# Mutating a minibinder against a PPPDE domain-containing protein

The binder covers a target surface made of a helix, neighbouring strands and nearby loops, where hydrophobic patches lie among charged side chains. The target is a PPPDE domain-containing protein from an unclassified Pseudogymnoascus, and the sequence may be just one domain of it.

Target sequence: MPRLYIAMYEAGTGNYEHWALCLDDGGGVPTIFEVSGEHGTFEKSAVQDEPRNRLRHKRNIAVGEVNERDIPELLKVIDDAKVDNDTTEWNCQDYVIEILERFTRSASLTRTTRSTNGA

Starting binder, 74 residues: LLSEISRMSRKELVDFFKEQFPKISSEEAERVGDKFFKKYSKLRNDPNATAEDYKEADLEFFETLKELRRKYQQ

Structure prediction before any mutation:
């Protein structure tokens, strides 16, 4: 079953950790979804790479397992996610949080009401 | 959705908030860590807890993260 997790990286010279949302479908190399750059210049990306091999990797936080039938919705949420280069405090962590929050809300709106443990 | 977070001990949750928000006071880190520890522990111990209950807790956790980011990441 596909696993969704957050890869966290130590700050180089900044005051905050870098976060990336990672999807591992078990078939090979995970996909890393993130924004990179600085305030006003963030750009989103999706690349296949092993997050543990990237510089300053700190740890992974497991988010949960995602049913394969829900992967298209997750990818749509990620593709629709907006990069906020207008808010000074917005950064890579907000990107990940907003995607997870929206996906969590979306799953409730489109899933059966009889699930006893959906996430 | 937050399988690892929902299974953390109180200390692990407090440490998580202190690590992610270095400027957070120990008092506030303990408050939010305790809040979510109790929230998820209640769900784990409730045989009637549903996926919707966990979803609600997860959404509250995300909202708290956003609030703390605005407060301590400036």
């Amino acid at each position: 079953m596909p696993r969704l997790y957050i890869a966290m990286y130590e700050a180089g010279t900044g005051n905050y950790e870098h976060w990336a949302l990672c999807l591992d479908d078990g078939g090979g190399v995970p996909t890393i979804f993130e924004v990179s750059g600085e305030h006003g210049t963030f750009e989103k990306s999706a690349v296949q790479d092993e997050p543990r091999n990237r510089l300053r990797h700190k740890r992974n936080i497991a988010v949960g397992e995602v049913n394969e039938r829900d992967i298209p919705e997750l990818l749509k949420v990620i593709d629709d996610a907006k990069v906020d280069n207008d808010t000074t405090e917005w950064n890579c962590q907000d990107y990940v949080i907003e995607i997870l929050e929206r996906f969590t809300r979306s799953a409730s709106l489109t899933r059966t009401t009889r699930s006893t443990n959906g996430a | 959705l937050l399988s690892e977070i929902s299974r953390m001990s109180r200390k692990e949750l407090v440490d998580f908030f202190k690590e992610q928000f270095p400027k957070i006071s120990s008092e506030e880190a303990e408050r939010v860590g305790d809040k979510f520890f109790k929230k998820y522990s209640k769900l784990r111990n409730d045989p009637n807890a549903t996926a919707e209950d966990y979803k609600e807790a997860d959404l509250e956790f995300f909202e708290t993260l956003k609030e703390l980011r605005r407060k301590y990441q400036q």

Every structure and outcome here is computed, and no affinity is measured. Each design mutates the working design, the best so far, and is compared with it. Mutated positions always belong to the binder.

## Design 1: Leu1Met

Which way does affinity move with Leu1Met?

Prediction: Upward. At the binder's N-terminus, leucine packs against target Val63 and makes a backbone hydrogen bond with Gly64. Methionine keeps both and also reaches target Phe103 and Thr104, so its longer, flexible side chain probably fills this patch better. Met1 enters the working design.

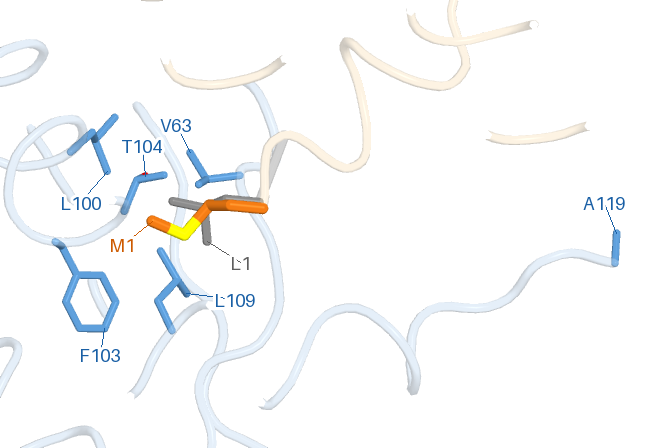
Leu1Met near target Val63, Phe103 and Thr104, with the old side chain gray, the new one orange and target residues blue. Throughout, dashed lines are the polar contacts of just the one model drawn; the discussion ignores those that don't recur across predictions.

## Design 2: Arg69Tyr

Up, down or flat: binding after Arg69Tyr?

Prediction: Sharply down. Arginine, in binder helix 4, forms a salt bridge with target Asp94 and hydrogen bonds with Asn91, Gln93 and the Glu89 backbone. Tyrosine yields no reliable pose, plausibly because an uncharged ring cannot sustain that network. Arginine stays.

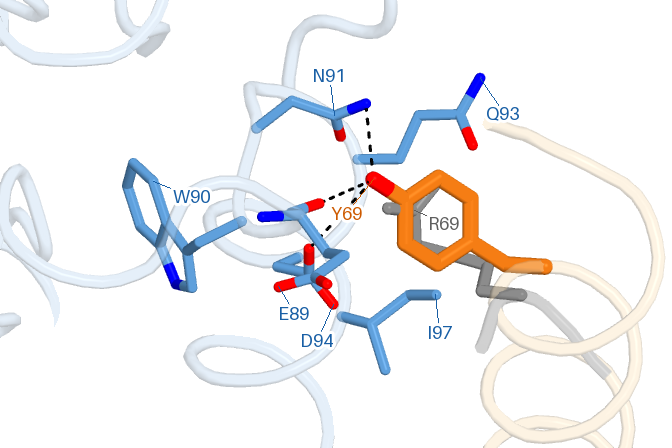
Arg69Tyr with target Glu89, Asn91, Gln93 and Asp94.

## Design 3: Lys55Trp

Is complex formation favoured or disfavoured by Lys55Trp?

Prediction: Strongly disfavoured. Lysine in helix 4 rests against target Thr104. Tryptophan adds target Val63 and Ala107, but the binder shifts: Met1 loses target Val63 and Phe103, and Ser3 loses its backbone bond to Val63. The bulky ring seems to displace the N-terminus and is dropped.

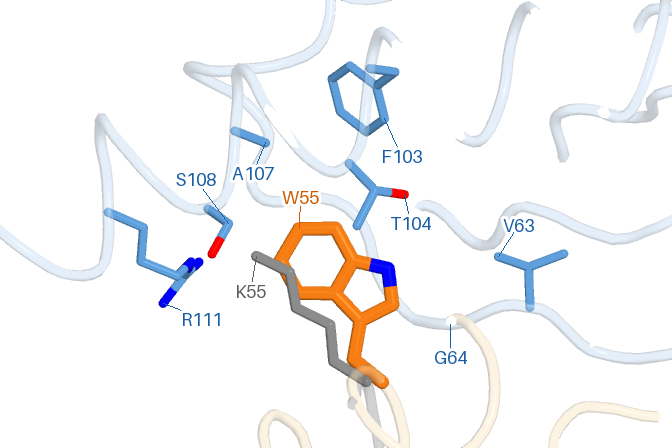
Lys55Trp near target Val63, Thr104 and Ala107, with the old binder laid onto the new pose.

## Design 4: Phe16Tyr

Is Phe16Tyr likely to strengthen binding?

Prediction: No, it probably weakens it greatly. Phenylalanine in helix 2 only grazes target Met8 and Arg59. Tyrosine packs against target Ile61, while binder Glu4 loses Ile61 and its hydrogen bonds to Ala62. The added hydroxyl may crowd Glu4 off the strand. Phenylalanine stays.

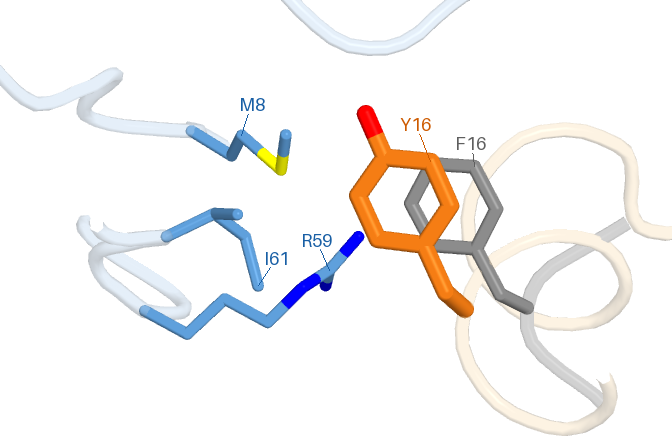
Phe16Tyr with target Met8, Arg59 and Ile61.

## Design 5: Ala51Ser

Where does Ala51Ser take the affinity?

Prediction: Nowhere much. Alanine in helix 4 has no lasting target contact, and serine merely brushes target Arg111. Binder Lys55 gains a hydrogen bond to the target's Ala107 backbone but nears the like-charged Arg111, effects that may cancel. The working design is unchanged.

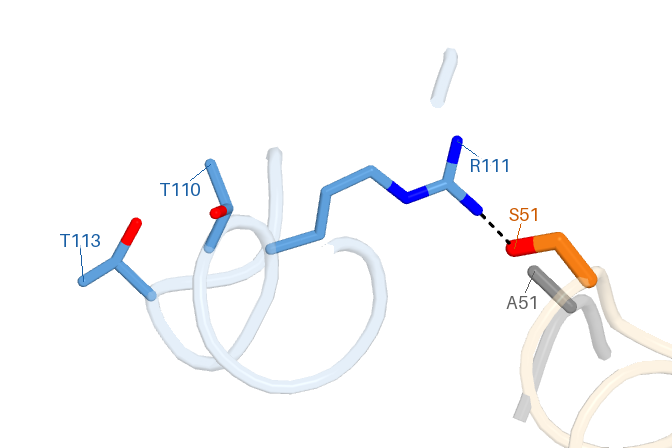
Ala51Ser near target Thr110, Arg111 and Thr113.

## Design 6: Phe16Met/Gln20Asn

Does binding go up, down or stay flat after Phe16Met/Gln20Asn?

Prediction: Far down. In helix 2, Met16 loses phenylalanine's light touch on target Met8 and Arg59. Asn20 keeps glutamine's packing on Met8, and also packs and hydrogen-bonds with target Trp19. However, the binder shifts, costing Met1 and Ser3 their contacts with target Val63. Neither mutation can be blamed alone, and both are dropped.

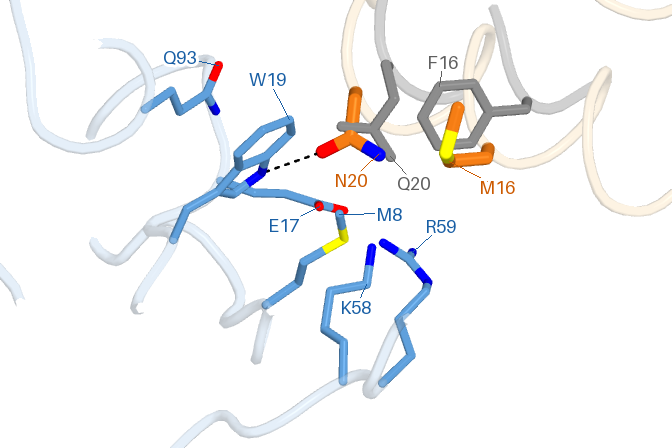
Phe16Met/Gln20Asn with target Met8, Trp19 and Arg59.

## Design 7: Ser3Glu/Phe62Leu

Does Ser3Glu/Phe62Leu favour or disfavour the complex?

Prediction: It favours it. Glu3, in helix 1, gives up serine's side-chain hydrogen bond to target Val63 but keeps the backbone one, adding a salt bridge with target Arg3 and packing on Gly64. Leu62, in helix 4, covers target Ile97, Leu100 and Glu101 as phenylalanine does. The charge pair is a plausible cause, though this design cannot separate the mutations. Both enter the working design.

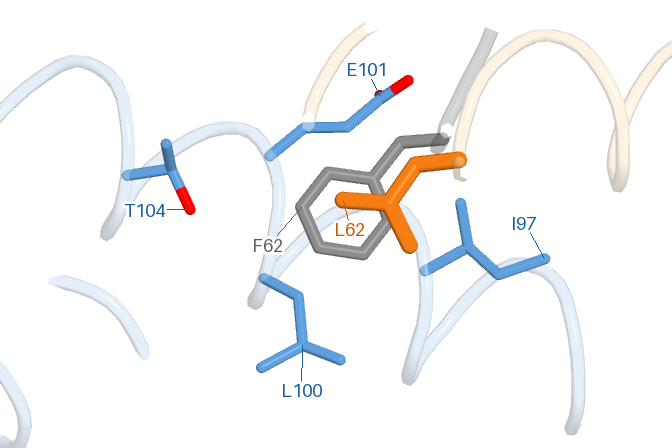
Phe62Leu with target Ile97, Leu100 and Glu101.

## Design 8: Arg69Lys

Should Arg69Lys strengthen binding?

Prediction: Yes, likely. Lysine keeps arginine's salt bridge with target Asp94 and hydrogen bonds to Asn91 and Gln93. It loses the bond to the Glu89 backbone but gains packing on Asp94. A smaller positive group may fit this polar site more comfortably. Lys69 is carried forward.

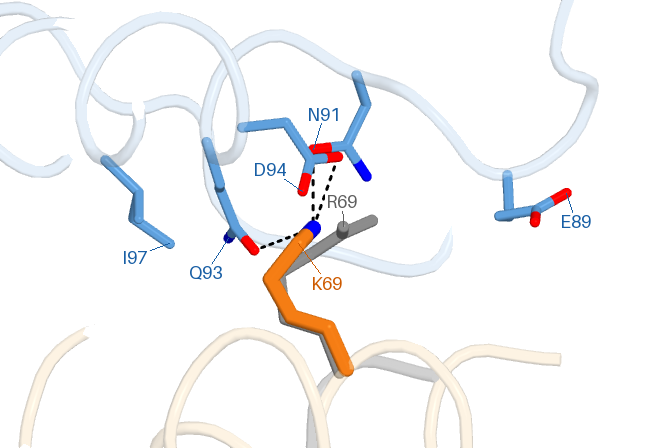
Arg69Lys with target Glu89, Asn91, Gln93 and Asp94.

## Design 9: Ala51Gly/Lys69Phe

In which direction does Ala51Gly/Lys69Phe move affinity?

Prediction: Steeply downward. Position 51 makes no steady contact either way. Phe69 packs on target Trp19, Gln93 and Ile97 but forfeits lysine's salt bridge and hydrogen bonds. The pose shifts, and binder Gln73 loses its bond to target Asn91. The lost charge is the likelier cause, echoing Arg69Tyr, although glycine could also loosen the helix. Neither is kept.

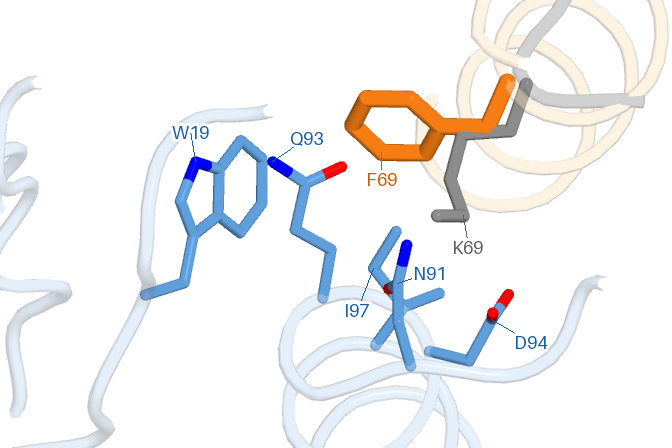
Lys69Phe with target Trp19, Gln93, Asp94 and Ile97.

## Design 10: Ala51Ile

Binding after Ala51Ile: up, down or flat?

Prediction: Flat. Like alanine, isoleucine finds no steady partner on the target, so its extra hydrophobic surface presumably goes unused. Alanine stays.

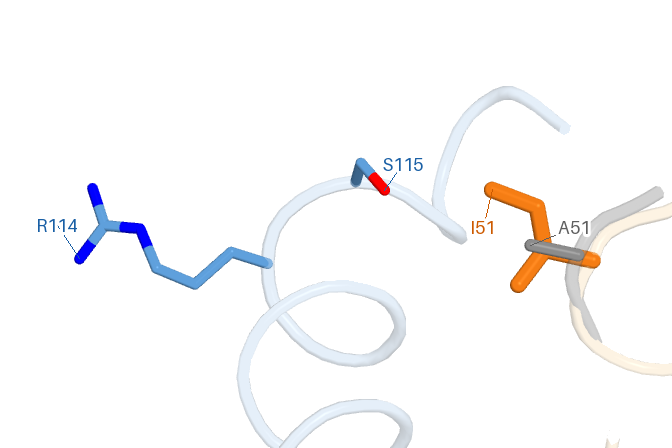
Ala51Ile near target Arg114 and Ser115.

## Design 11: Glu4Val

Is the complex favoured or disfavoured by Glu4Val?

Prediction: Disfavoured. Glutamate in helix 1 packs on target Ile61 and Ala62 and hydrogen-bonds to the Ala62 backbone. Valine keeps only the Ala62 packing. Binder Glu3 also loses target Arg3 and Gly64, while Phe16 trades target Met8 for Ile61. A short, branched, nonpolar side chain seems unable to hold this segment against the strand. Glutamate stays.

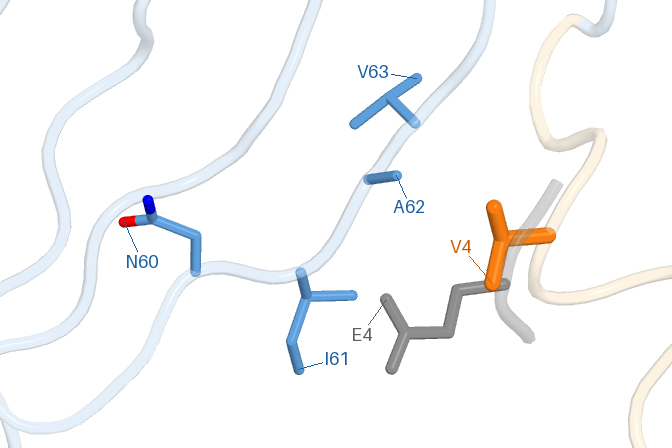
Glu4Val with target Ile61, Ala62 and Val63.

## Design 12: Ala51Leu

Is Ala51Leu likely to tighten binding?

Prediction: No, probably neutral. Leucine suits a helix but, like alanine, makes no lasting contact, suggesting this position lies outside the interface. It is not adopted.

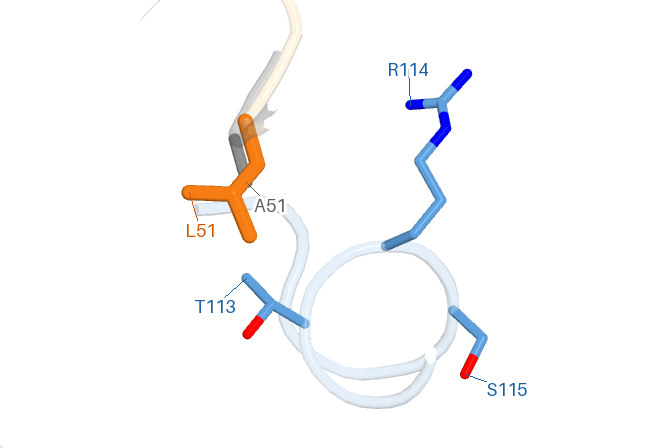
Ala51Leu near target Thr113, Arg114 and Ser115.

## Design 13: Glu52His

Which way does Glu52His send affinity?

Prediction: It stays about level. Neither residue holds a target contact from this spot in helix 4, so removing the negative charge apparently matters little. Glutamate remains.

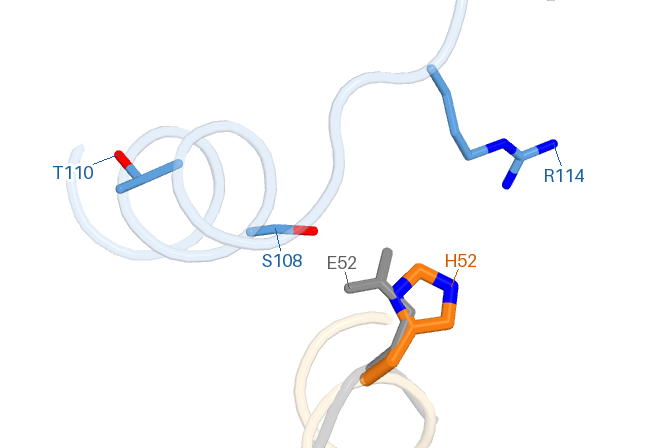
Glu52His near target Ser108, Thr110 and Arg114.

## Design 14: Arg70Gly

Up, down or flat after Arg70Gly?

Prediction: Essentially flat. Neither arginine nor glycine engages the target from late in helix 4. Binder Lys55 gains a hydrogen bond to target Ser108, without evident benefit. Arginine remains.

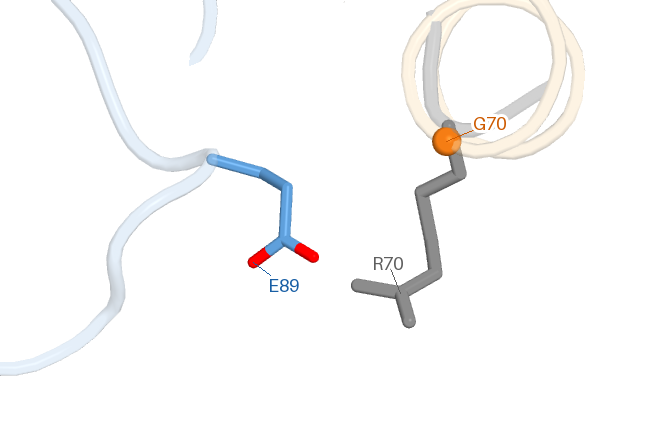
Arg70Gly near target Glu89.

## Design 15: Lys55Trp/Leu65Asn

Does Lys55Trp/Leu65Asn help or hinder complex formation?

Prediction: It hinders it severely. Before the mutations, Lys55 packs on target Thr104, and Leu65, also in helix 4, on target Trp19 and Ile97. Afterwards no dependable pose emerges. Tryptophan is already costly alone, and polar asparagine may suit its hydrophobic neighbours poorly, but its share is unknown. Both are dropped.

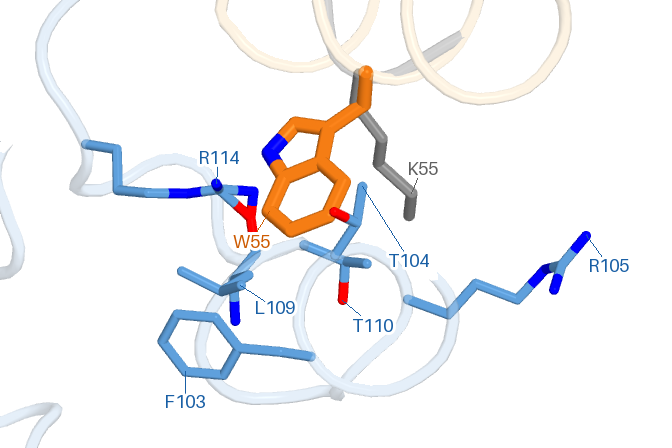
Lys55Trp near target Phe103, Thr104 and Arg105, with the variant laid onto the earlier design's pose.

## Design 16: Leu62Phe

Is Leu62Phe likely to strengthen binding?

Prediction: No, it probably makes little difference. Both residues pack on target Ile97, Leu100 and Glu101. This reversal suggests that the gain in design 7 comes mainly from Ser3Glu. Leucine stays.

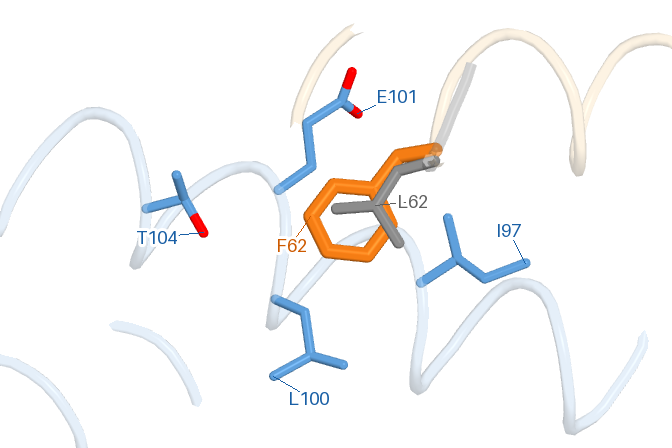
Leu62Phe with target Ile97, Leu100 and Glu101.

## The final design

The best design is design 8, carrying Leu1Met/Ser3Glu/Phe62Leu/Arg69Lys. It is predicted to bind far better than the starting binder, with a confidently modelled interface.

Final sequence: MLEEISRMSRKELVDFFKEQFPKISSEEAERVGDKFFKKYSKLRNDPNATAEDYKEADLEFLETLKELKRKYQQ

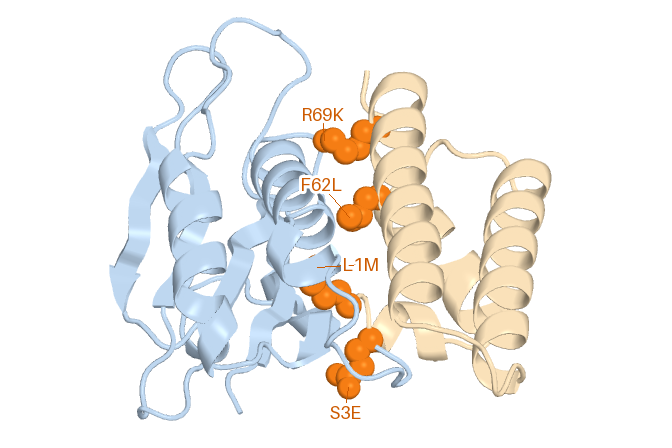
The whole final complex, with the target pale blue, the binder pale orange and side chains that differ from the start as orange spheres.

## What this target wants

At the binder's N-terminus, the predictions favour methionine at 1 against target Val63, Phe103 and Thr104. They favour glutamate at 4 along the Ile61–Ala62 strand, and probably glutamate at 3 facing target Arg3.

In helix 4, they favour a positive, hydrogen-bonding residue at 69 beside target Asn91, Gln93 and Asp94, with lysine ahead of arginine. Either leucine or phenylalanine serves at 62. Binder Leu65 on target Ile97, Lys66 pairing with target Glu101, and Glu19 pairing with target Lys58 and Arg59 also support the modelled interface, though none is tested alone.

The predictions disfavour aromatic rings at 69, tryptophan at 55, tyrosine at 16, valine at 4 and the Phe16Met/Gln20Asn pair. In several of these, a new local contact comes at the price of established ones elsewhere. Single mutations at 51, 52 and 70, which lack steady target contacts, offer little predicted gain.